The target is an acyl carrier protein from Alphaproteobacteria.

Target sequence: MDKASVTQELTEIFEDVMDLDEVTLEDGTTANDIEEWDSLSHVRLIIAIERHYGIKFSNAEIESLKQFGDIVALVLTKAA

Starting antibody Fv, numbered sequentially along each chain: VH: QVQLLESGGGLVQPGRSLRLSCAASGFTLSKSAMHWVRQPPGKGLEWVSGSSRSGYNIVYADSVKGRFTISRDSAKNSLHLQMNSLRVEDTALYYCAKYVIKIDADGQRKNYFDIWGQGTMVTVSS VL: AIRMTQSPSSLSASVGDRVTITCRASQSVGTILNWYQQKPGKAPNLLIYAASILQSGVPSRFSGSGSGTDFTLTISSLQPEDFATYYCQQAYRTPLTFGGGTKVEIK

Folding the sequences together gives this model.
Amino acid sequence: MDKASVTQELTEIFEDVMDLDEVTLEDGTTANDIEEWDSLSHVRLIIAIERHYGIKFSNAEIESLKQFGDIVALVLTKAA
Amino acid sequence: QVQLLESGGGLVQPGRSLRLSCAASGFTLSKSAMHWVRQPPGKGLEWVSGSSRSGYNIVYADSVKGRFTISRDSAKNSLHLQMNSLRVEDTALYYCAKYVIKIDADGQRKNYFDIWGQGTMVTVSS
Amino acid sequence: AIRMTQSPSSLSASVGDRVTITCRASQSVGTILNWYQQKPGKAPNLLIYAASILQSGVPSRFSGSGSGTDFTLTISSLQPEDFATYYCQQAYRTPLTFGGGTKVEIK
């Protein structure tokens, strides 16, 4: 499982959660960059990612996520 | 290929109801944002209502809010507009349209209507 | 609601003329501004999105420019098939709003 495939999968999950047809996400993309990415949709995003990979994030891990790249890195660690 | 076909228009008296349908072919309607736009005879385009692809976000123009309801039928691959308490000013050609929402890498939005139907005429007259 | 003001409301021009249509928004819409062409008896067709990007299949004589509040559609060399009404439309914020239209007549 590599960064490119996880980035693509997370982008598709993000598009479904946010009701977007197409979004380009980079490691530095934050909730400030995307209007649809708010506190409620962030919770929905986390749940969708957990379901997709069959993993669970701790509260500390969720609190540590500041940008899209952090999510990619955490998934690579926990789903490996 | 990709097509939208509206139906259900007609002549009705004020206060009555109509239900418009929009059949999509060549794409899965449930994966697209969909909107209704109307055009009174000899006049310009006026946005009526929109539904996000999940249906979670639904918006209406103030002039129709509380009277019109947008909905989808996944089994029929169709979009609908229930129009209640019709008024003379609702007289228009009603289009359904596929709405695209894109965000590129630097956060720039590209939102637009890429596919339109041919419209169905609603005439509200006493 | 963001008001969109188009000018002129109508114009007549000869084949080969350069035609310019303007659109002003009552507040900034960034570049989230579209142009549609509508021929008599037909549905609108997308010409330009994001202020300046041509939709696939649109002839290169069409171009768009602008950002913020002021936008321009240009037809560099008017053709007989360009007889139509042109609408600008902001997609920055609901309610989505269109300009009043510009009817282009060919002499």

Every structure here is computed, and each reported shift in binding reflects how a structure prediction model scores that variant's interface, not a measurement.

Q: What do the heavy-chain changes S52G, R53E and Y56L do to the starting design? In CDR-H2, S52 hydrogen-bonds to target D19, R53 forms salt bridges with target D16 and D21, and Y56 has no steady partner.

A: The combination is computed to be unfavorable, and no reliable pose emerges. A glutamate facing several aspartates would plausibly be repelled, though the three changes cannot be separated. The starting design remains the template, the best design so far, on which each candidate is built and judged.

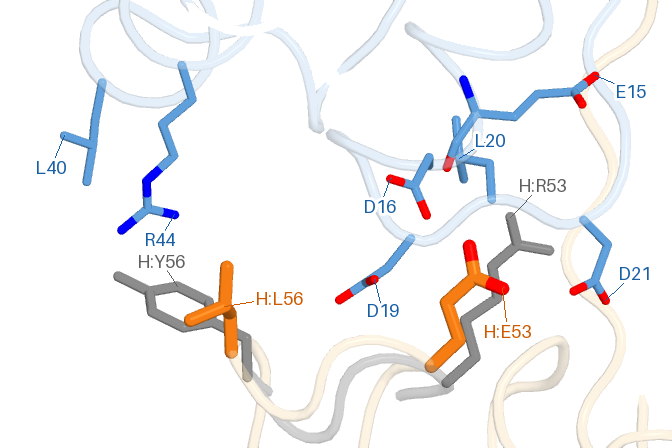
Heavy-chain R53E and Y56L with target residues including D16, D19 and D21; old side chains are gray, new ones orange and the target's residues blue. Only one of the repeated predictions is pictured each time, with dashes for its possible hydrogen bonds; only those that persist from model to model count as bonds in the text.

Q: How about heavy-chain I101P with D104I, in CDR-H3? I101 rests on target L20 and makes backbone hydrogen bonds to target D21 and E22, while D104 grazes target T24.

A: This candidate is inferior by the score and cannot be placed with confidence. Proline has no backbone NH to donate, so it may break the pairing with the target, although D104I could also contribute.

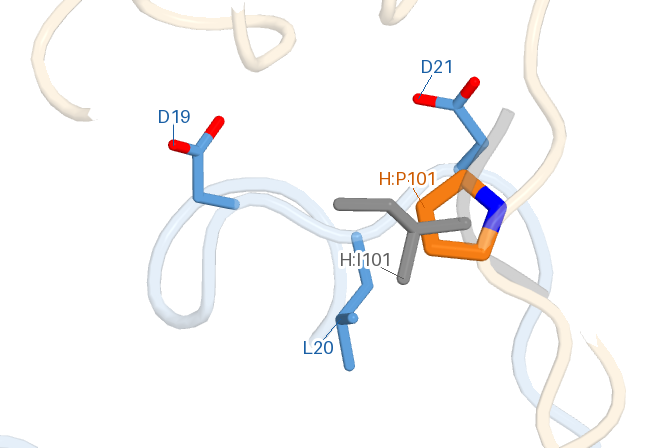
Heavy-chain I101P beside target D19, L20 and D21.

Q: Heavy-chain S32 and Y99 only brush target D21. What follows from S32G and Y99H?

A: The score hardly moves, and the template stays. Both new residues still just brush D21, suggesting that these positions contribute little. A salt bridge appears between light-chain R93 and target E35, without evident benefit.

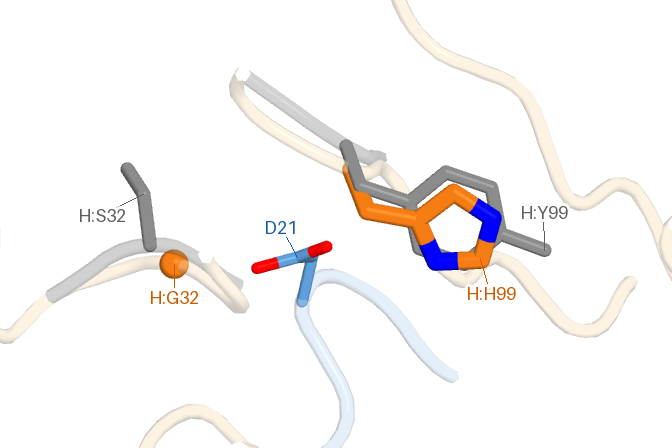
Heavy-chain S32G and Y99H near target D21.

Q: Suppose the heavy chain takes S52V, V100N and I103E. S52 bonds to target D19, V100 skims target D21, and I103 nestles against target L20, V23 and I34 while pairing its backbone with target E22 and T24.

A: These changes are predicted to destabilize the complex severely, leaving no dependable pose. Pushing a carboxylate into a hydrophobic patch ringed by acids is a likely cause, but I103E is not tested alone.

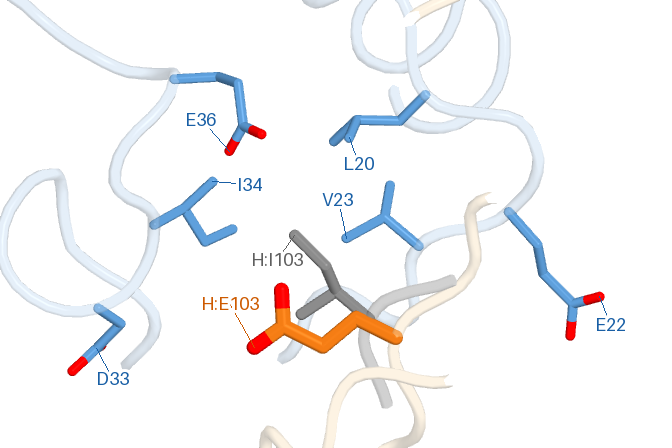
Heavy-chain I103E, laid onto the template's pose, among target L20, V23 and I34.

Q: What about heavy-chain S52P, Y56F and A105S? S52 has its hydrogen bond to target D19, Y56 has no regular contact, and A105 lies against target T24 and E26.

A: The modelled interface holds level, so the template is retained. P52 touches D19 without the hydrogen bond, F56 finds no partner, and S105 keeps only T24. Neither lost contact appears essential.

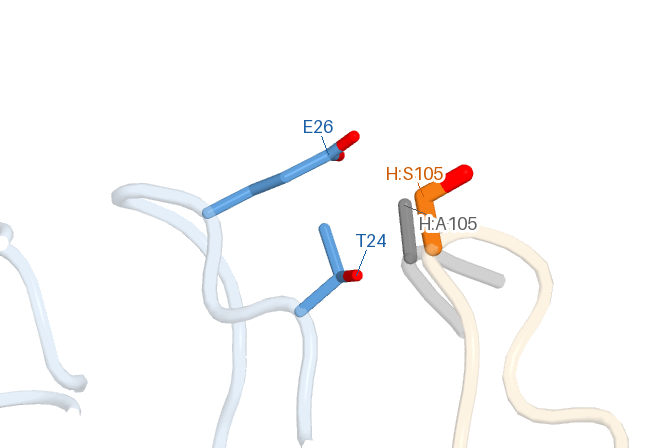
Heavy-chain A105S with target T24 and E26.

Q: Heavy-chain R53 pairs with target D16 and D21, and heavy-chain I101 and I103 both lean on target L20. What happens with R53Y, I101Y and I103H?

A: The modelled interface deteriorates, and the pose becomes uncertain. Losing a positive charge and crowding rings around L20 could each do harm; this candidate cannot tell us which does.

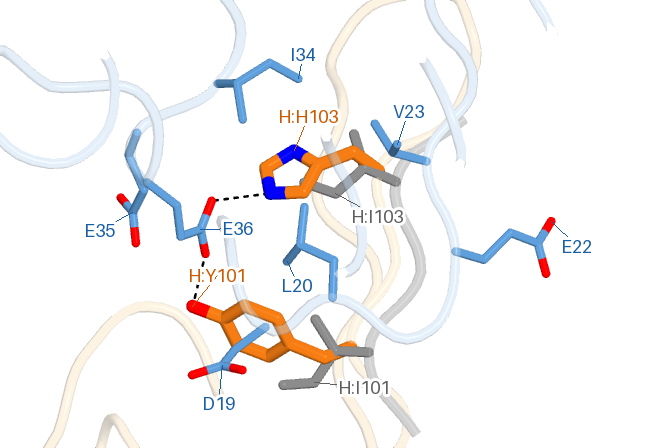
Heavy-chain I103H and I101Y with target residues including L20, V23 and I34.

Q: And heavy-chain S52T alone, where serine touches and hydrogen-bonds to target D19?

A: It is computed to be neutral and is not adopted. Threonine preserves both contacts, presumably because it keeps the hydroxyl and its extra methyl has room.

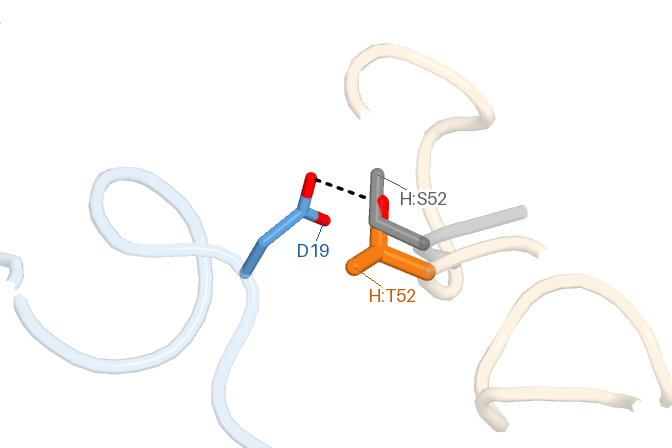
Heavy-chain S52T next to target D19.

Q: Heavy-chain S54 hydrogen-bonds to target D19 through both backbone and side chain. How does S54L fare?

A: Leucine is predicted to destabilize the complex, and no trustworthy pose is found. It probably removes a hydrogen bond while setting a greasy group beside a carboxylate that needs polar partners.

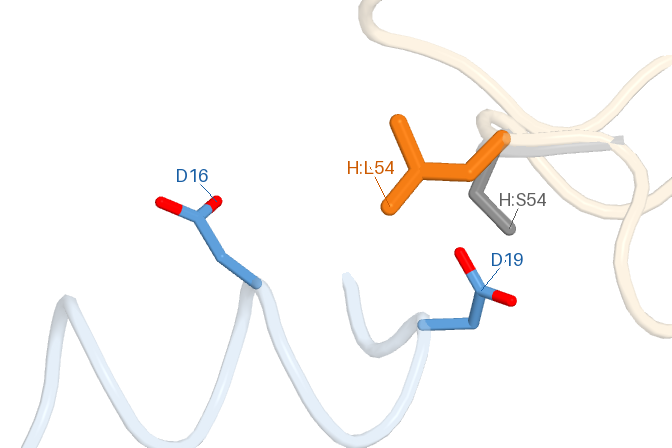
Heavy-chain S54L, laid onto the template's pose, near target D16 and D19.

Q: What if that same partner of target D19 takes the change S54N?

A: The candidate is on a par with the template, which stays. Asparagine keeps both bonds to D19 and adds one to the backbone of target D16, while heavy-chain I103 loses touch with target V23. Together with the leucine result, this suggests that position 54 needs a hydrogen-bonding side chain.

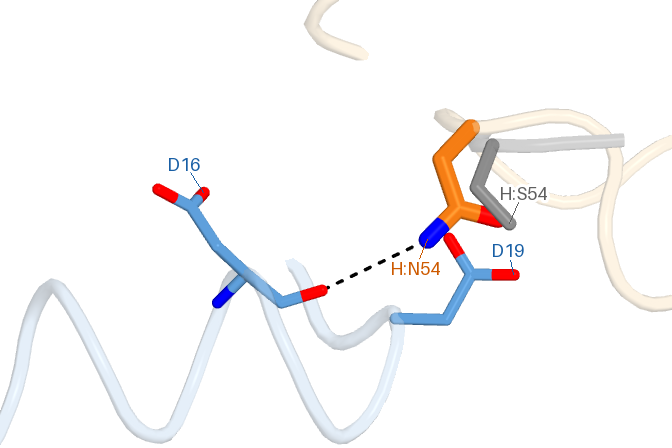
Heavy-chain S54N with target D16 and D19.

Q: Consider heavy-chain Y56N, V100I and G107L. Y56 has no lasting contact, V100 is at the fringe of target D21, and G107 scarcely reaches target D33.

A: The modelled interface improves, and this becomes the template. L107 now lies against D33, N56 grazes target D19, and I100 still only skims D21; heavy-chain I103 slips off target V23. The added surface at 107 may help, but the gain belongs to the three changes together.

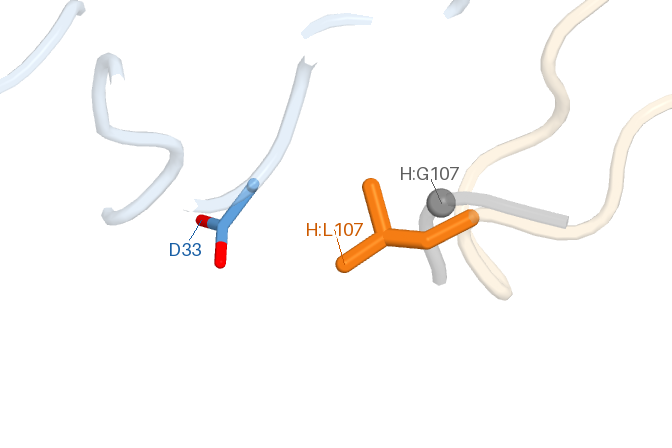
Heavy-chain G107L beside target D33.

Q: Heavy-chain R109, in CDR-H3, forms a salt bridge with target E36. What does R109Q do?

A: This single change is computed to be strongly unfavorable, with no convincing pose remaining. Glutamine is polar but shorter and uncharged, so the charge pair with E36 is probably a main anchor.

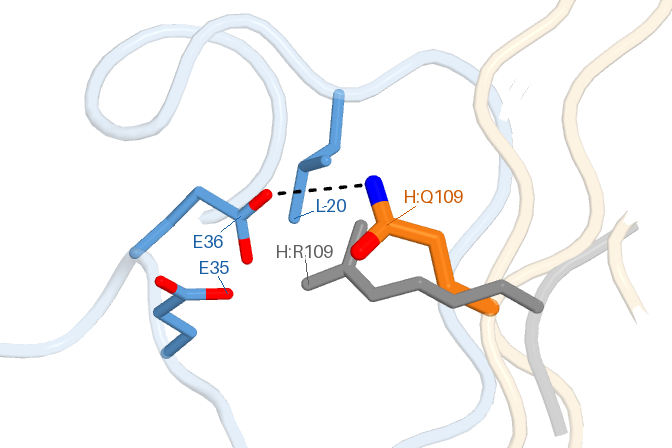
Heavy-chain R109Q with target L20, E35 and E36.

Q: What comes of heavy-chain I103L? The template's isoleucine sits on target L20 and pairs its backbone with target E22 and T24.

A: Leucine is inferior by the score. The backbone bonds survive, but the side chain contacts target I34 instead of L20. Shape seems to matter as well as hydrophobicity: isoleucine branches nearer the backbone, which may suit both this patch and a strand-like conformation.

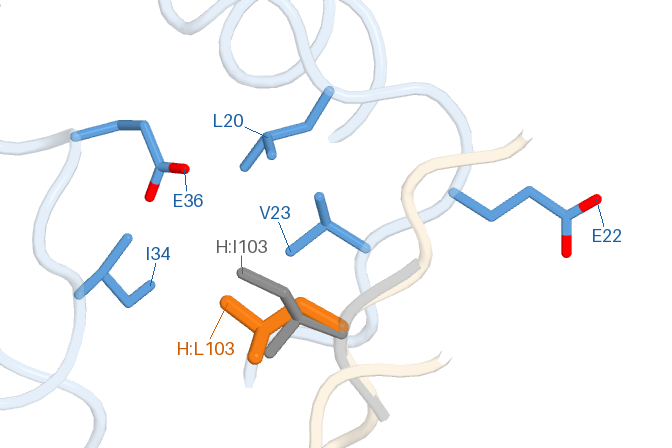
Heavy-chain I103L among target L20, V23 and I34.

Q: Now take heavy-chain S52F, R53K and A105S. S52 bonds to target D19, R53 bridges target D16 and D21, and A105 touches target T24 and E26.

A: The set is computed to be unfavorable. F52 meets D19 without a hydrogen bond, K53 keeps the D16 bridge but loses D21, and S105 loses E26, although heavy-chain I103 regains target V23. Since an earlier candidate tolerated A105S and the missing bond at 52, phenylalanine's bulk or lysine's narrower bonding capacity is the likelier cause.

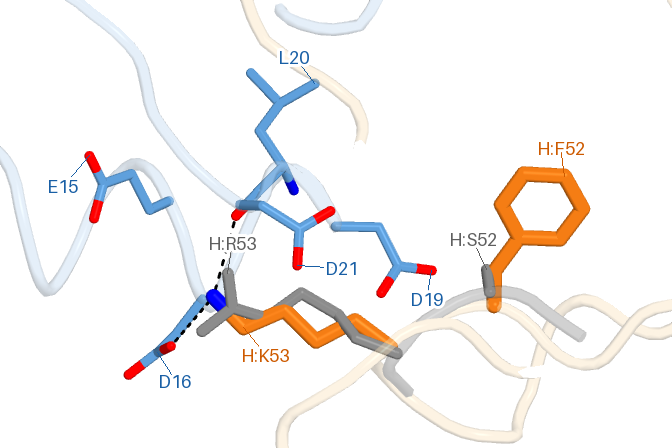
Heavy-chain R53K and S52F with target residues including D16, D19 and D21.

Q: Heavy-chain D104 makes only glancing contact with target T24. What is the effect of D104T?

A: It is predicted to stabilize the complex greatly, and the template now carries it. T104 touches T24 just as lightly, and heavy-chain I100 settles against target D21. Those contacts hardly explain so large a gain. Removing negative charge near an acidic target may help, as may threonine's preference for extended backbones. The earlier D104I also removed the charge, but I101P could have masked any benefit.

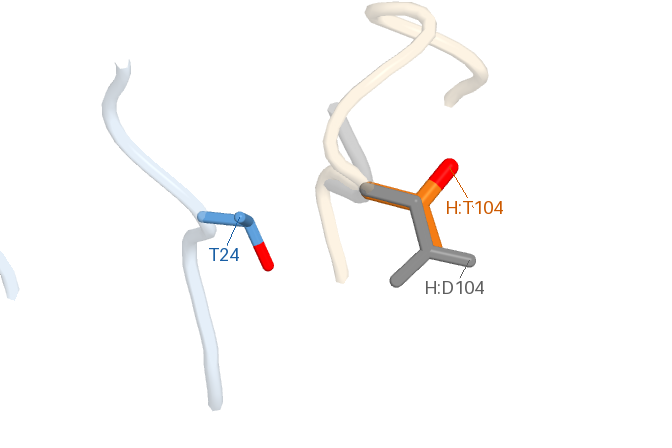
Heavy-chain D104T near target T24.

Q: Heavy-chain L107 rests against target D33. How does L107E compare?

A: The score is essentially unchanged, and leucine stays. Glutamate maintains the contact despite bringing like charges close. Perhaps water screens them here; in any case, the position does not appear to require a hydrophobic residue.

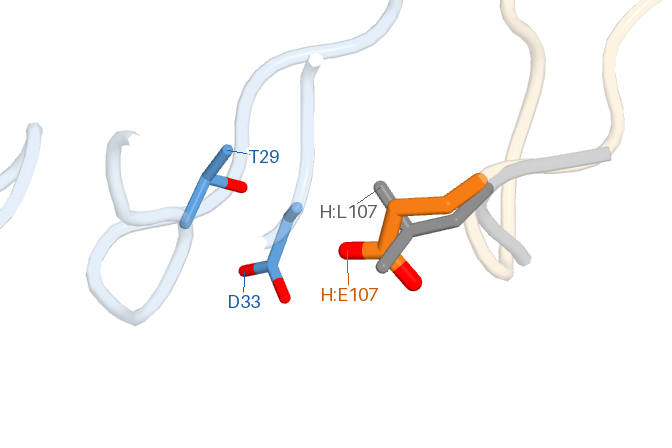
Heavy-chain L107E with target T29 and D33.

Q: What of heavy-chain R53Q, Y99I and I100L? In this template R53 bridges target D16 and bonds to the backbone of target L20, while Y99 brushes target D21 and I100 presses against it.

A: The modelled interface deteriorates sharply, and no pose is well supported. Every candidate lacking R53 has scored lower, which points to the arginine, but each also carried other changes.

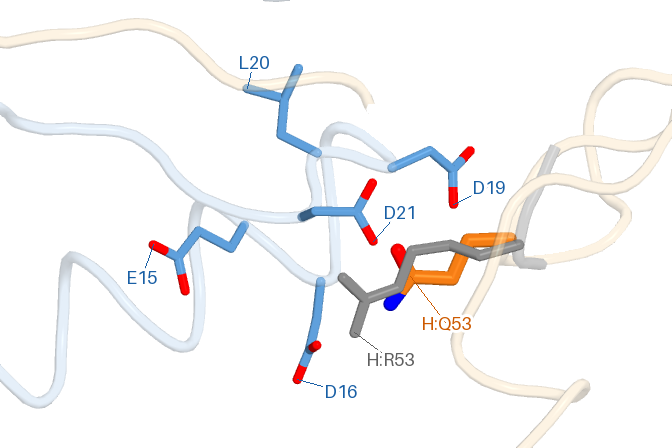
Heavy-chain R53Q with target residues including D16, D19 and L20.

Q: Neither heavy-chain N57, in CDR-H2, nor heavy-chain D106, in CDR-H3, touches the target consistently. What do N57T and D106N bring?

A: The pair is far superior by the score and joins the template. Neither new residue gains a steady contact, so direct interactions offer no explanation. Shedding another negative charge may ease long-range repulsion, or the loops may be better organized; the credit cannot be divided.

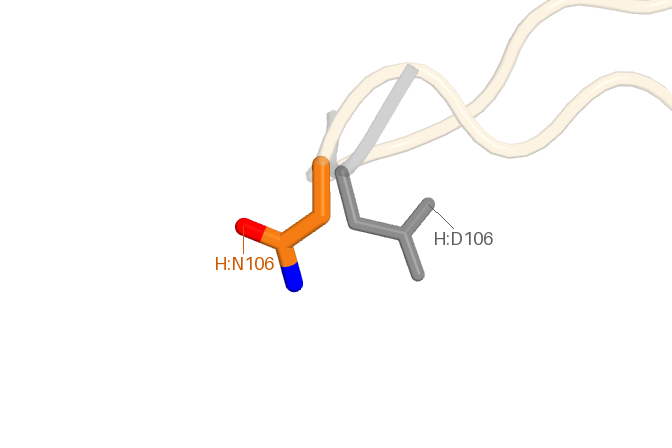
Heavy-chain D106N, with no target residue close enough to be drawn.

Q: Heavy-chain K102 lies along target E22 and forms a salt bridge with it. What does K102R change?

A: Predicted binding stays about the same, and lysine is kept. Arginine makes the same contacts, and heavy-chain I103 picks up target V23. Either long, positive side chain seems to serve.

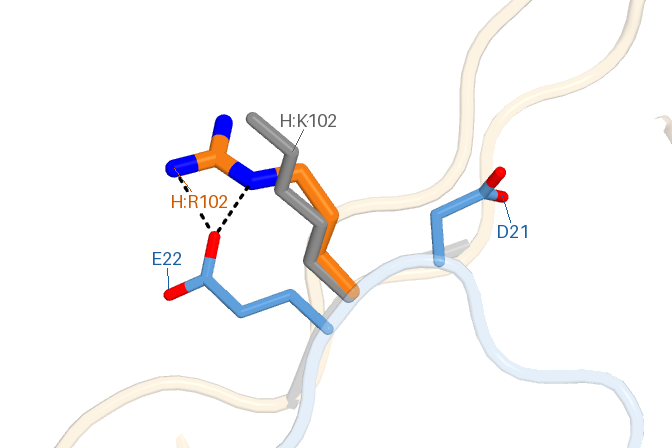
Heavy-chain K102R beside target D21 and E22.

The best design overall carries heavy-chain Y56N, N57T, V100I, D104T, D106N and G107L, with the light chain unaltered. Its interface is confidently modelled and far superior to the start by the score.

Final sequence: VH: QVQLLESGGGLVQPGRSLRLSCAASGFTLSKSAMHWVRQPPGKGLEWVSGSSRSGNTIVYADSVKGRFTISRDSAKNSLHLQMNSLRVEDTALYYCAKYIIKITANLQRKNYFDIWGQGTMVTVSS VL: AIRMTQSPSSLSASVGDRVTITCRASQSVGTILNWYQQKPGKAPNLLIYAASILQSGVPSRFSGSGSGTDFTLTISSLQPEDFATYYCQQAYRTPLTFGGGTKVEIK

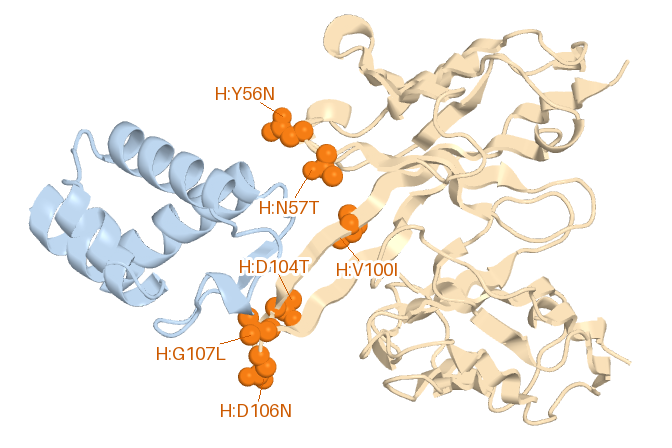
The final complex, with the target pale blue, the binder pale orange and side chains that differ from the start as orange spheres.

Against this acidic target, the predictions favor a heavy chain that supplies positive charge at three places: R109 for target E36, R53 for target D16, and lysine or arginine at 102 for target E22. They favor a CDR-H3 backbone free to pair with target D21, E22 and T24, with I101 on target L20 and I103 on target L20 and I34. Around target D19, they favor serine or asparagine at heavy-chain 54 and a compact residue at 52. At the margins, they favor threonine at heavy-chain 104 and, as a pair, T57 and N106, while 107 accepts leucine or glutamate.

The changes to avoid, by these predictions, are neutralizing heavy-chain R109, putting leucine at 54, and reshaping I103 even to leucine. On less direct evidence, they also argue against replacing R53, placing proline at 101, and putting a polar residue at 103.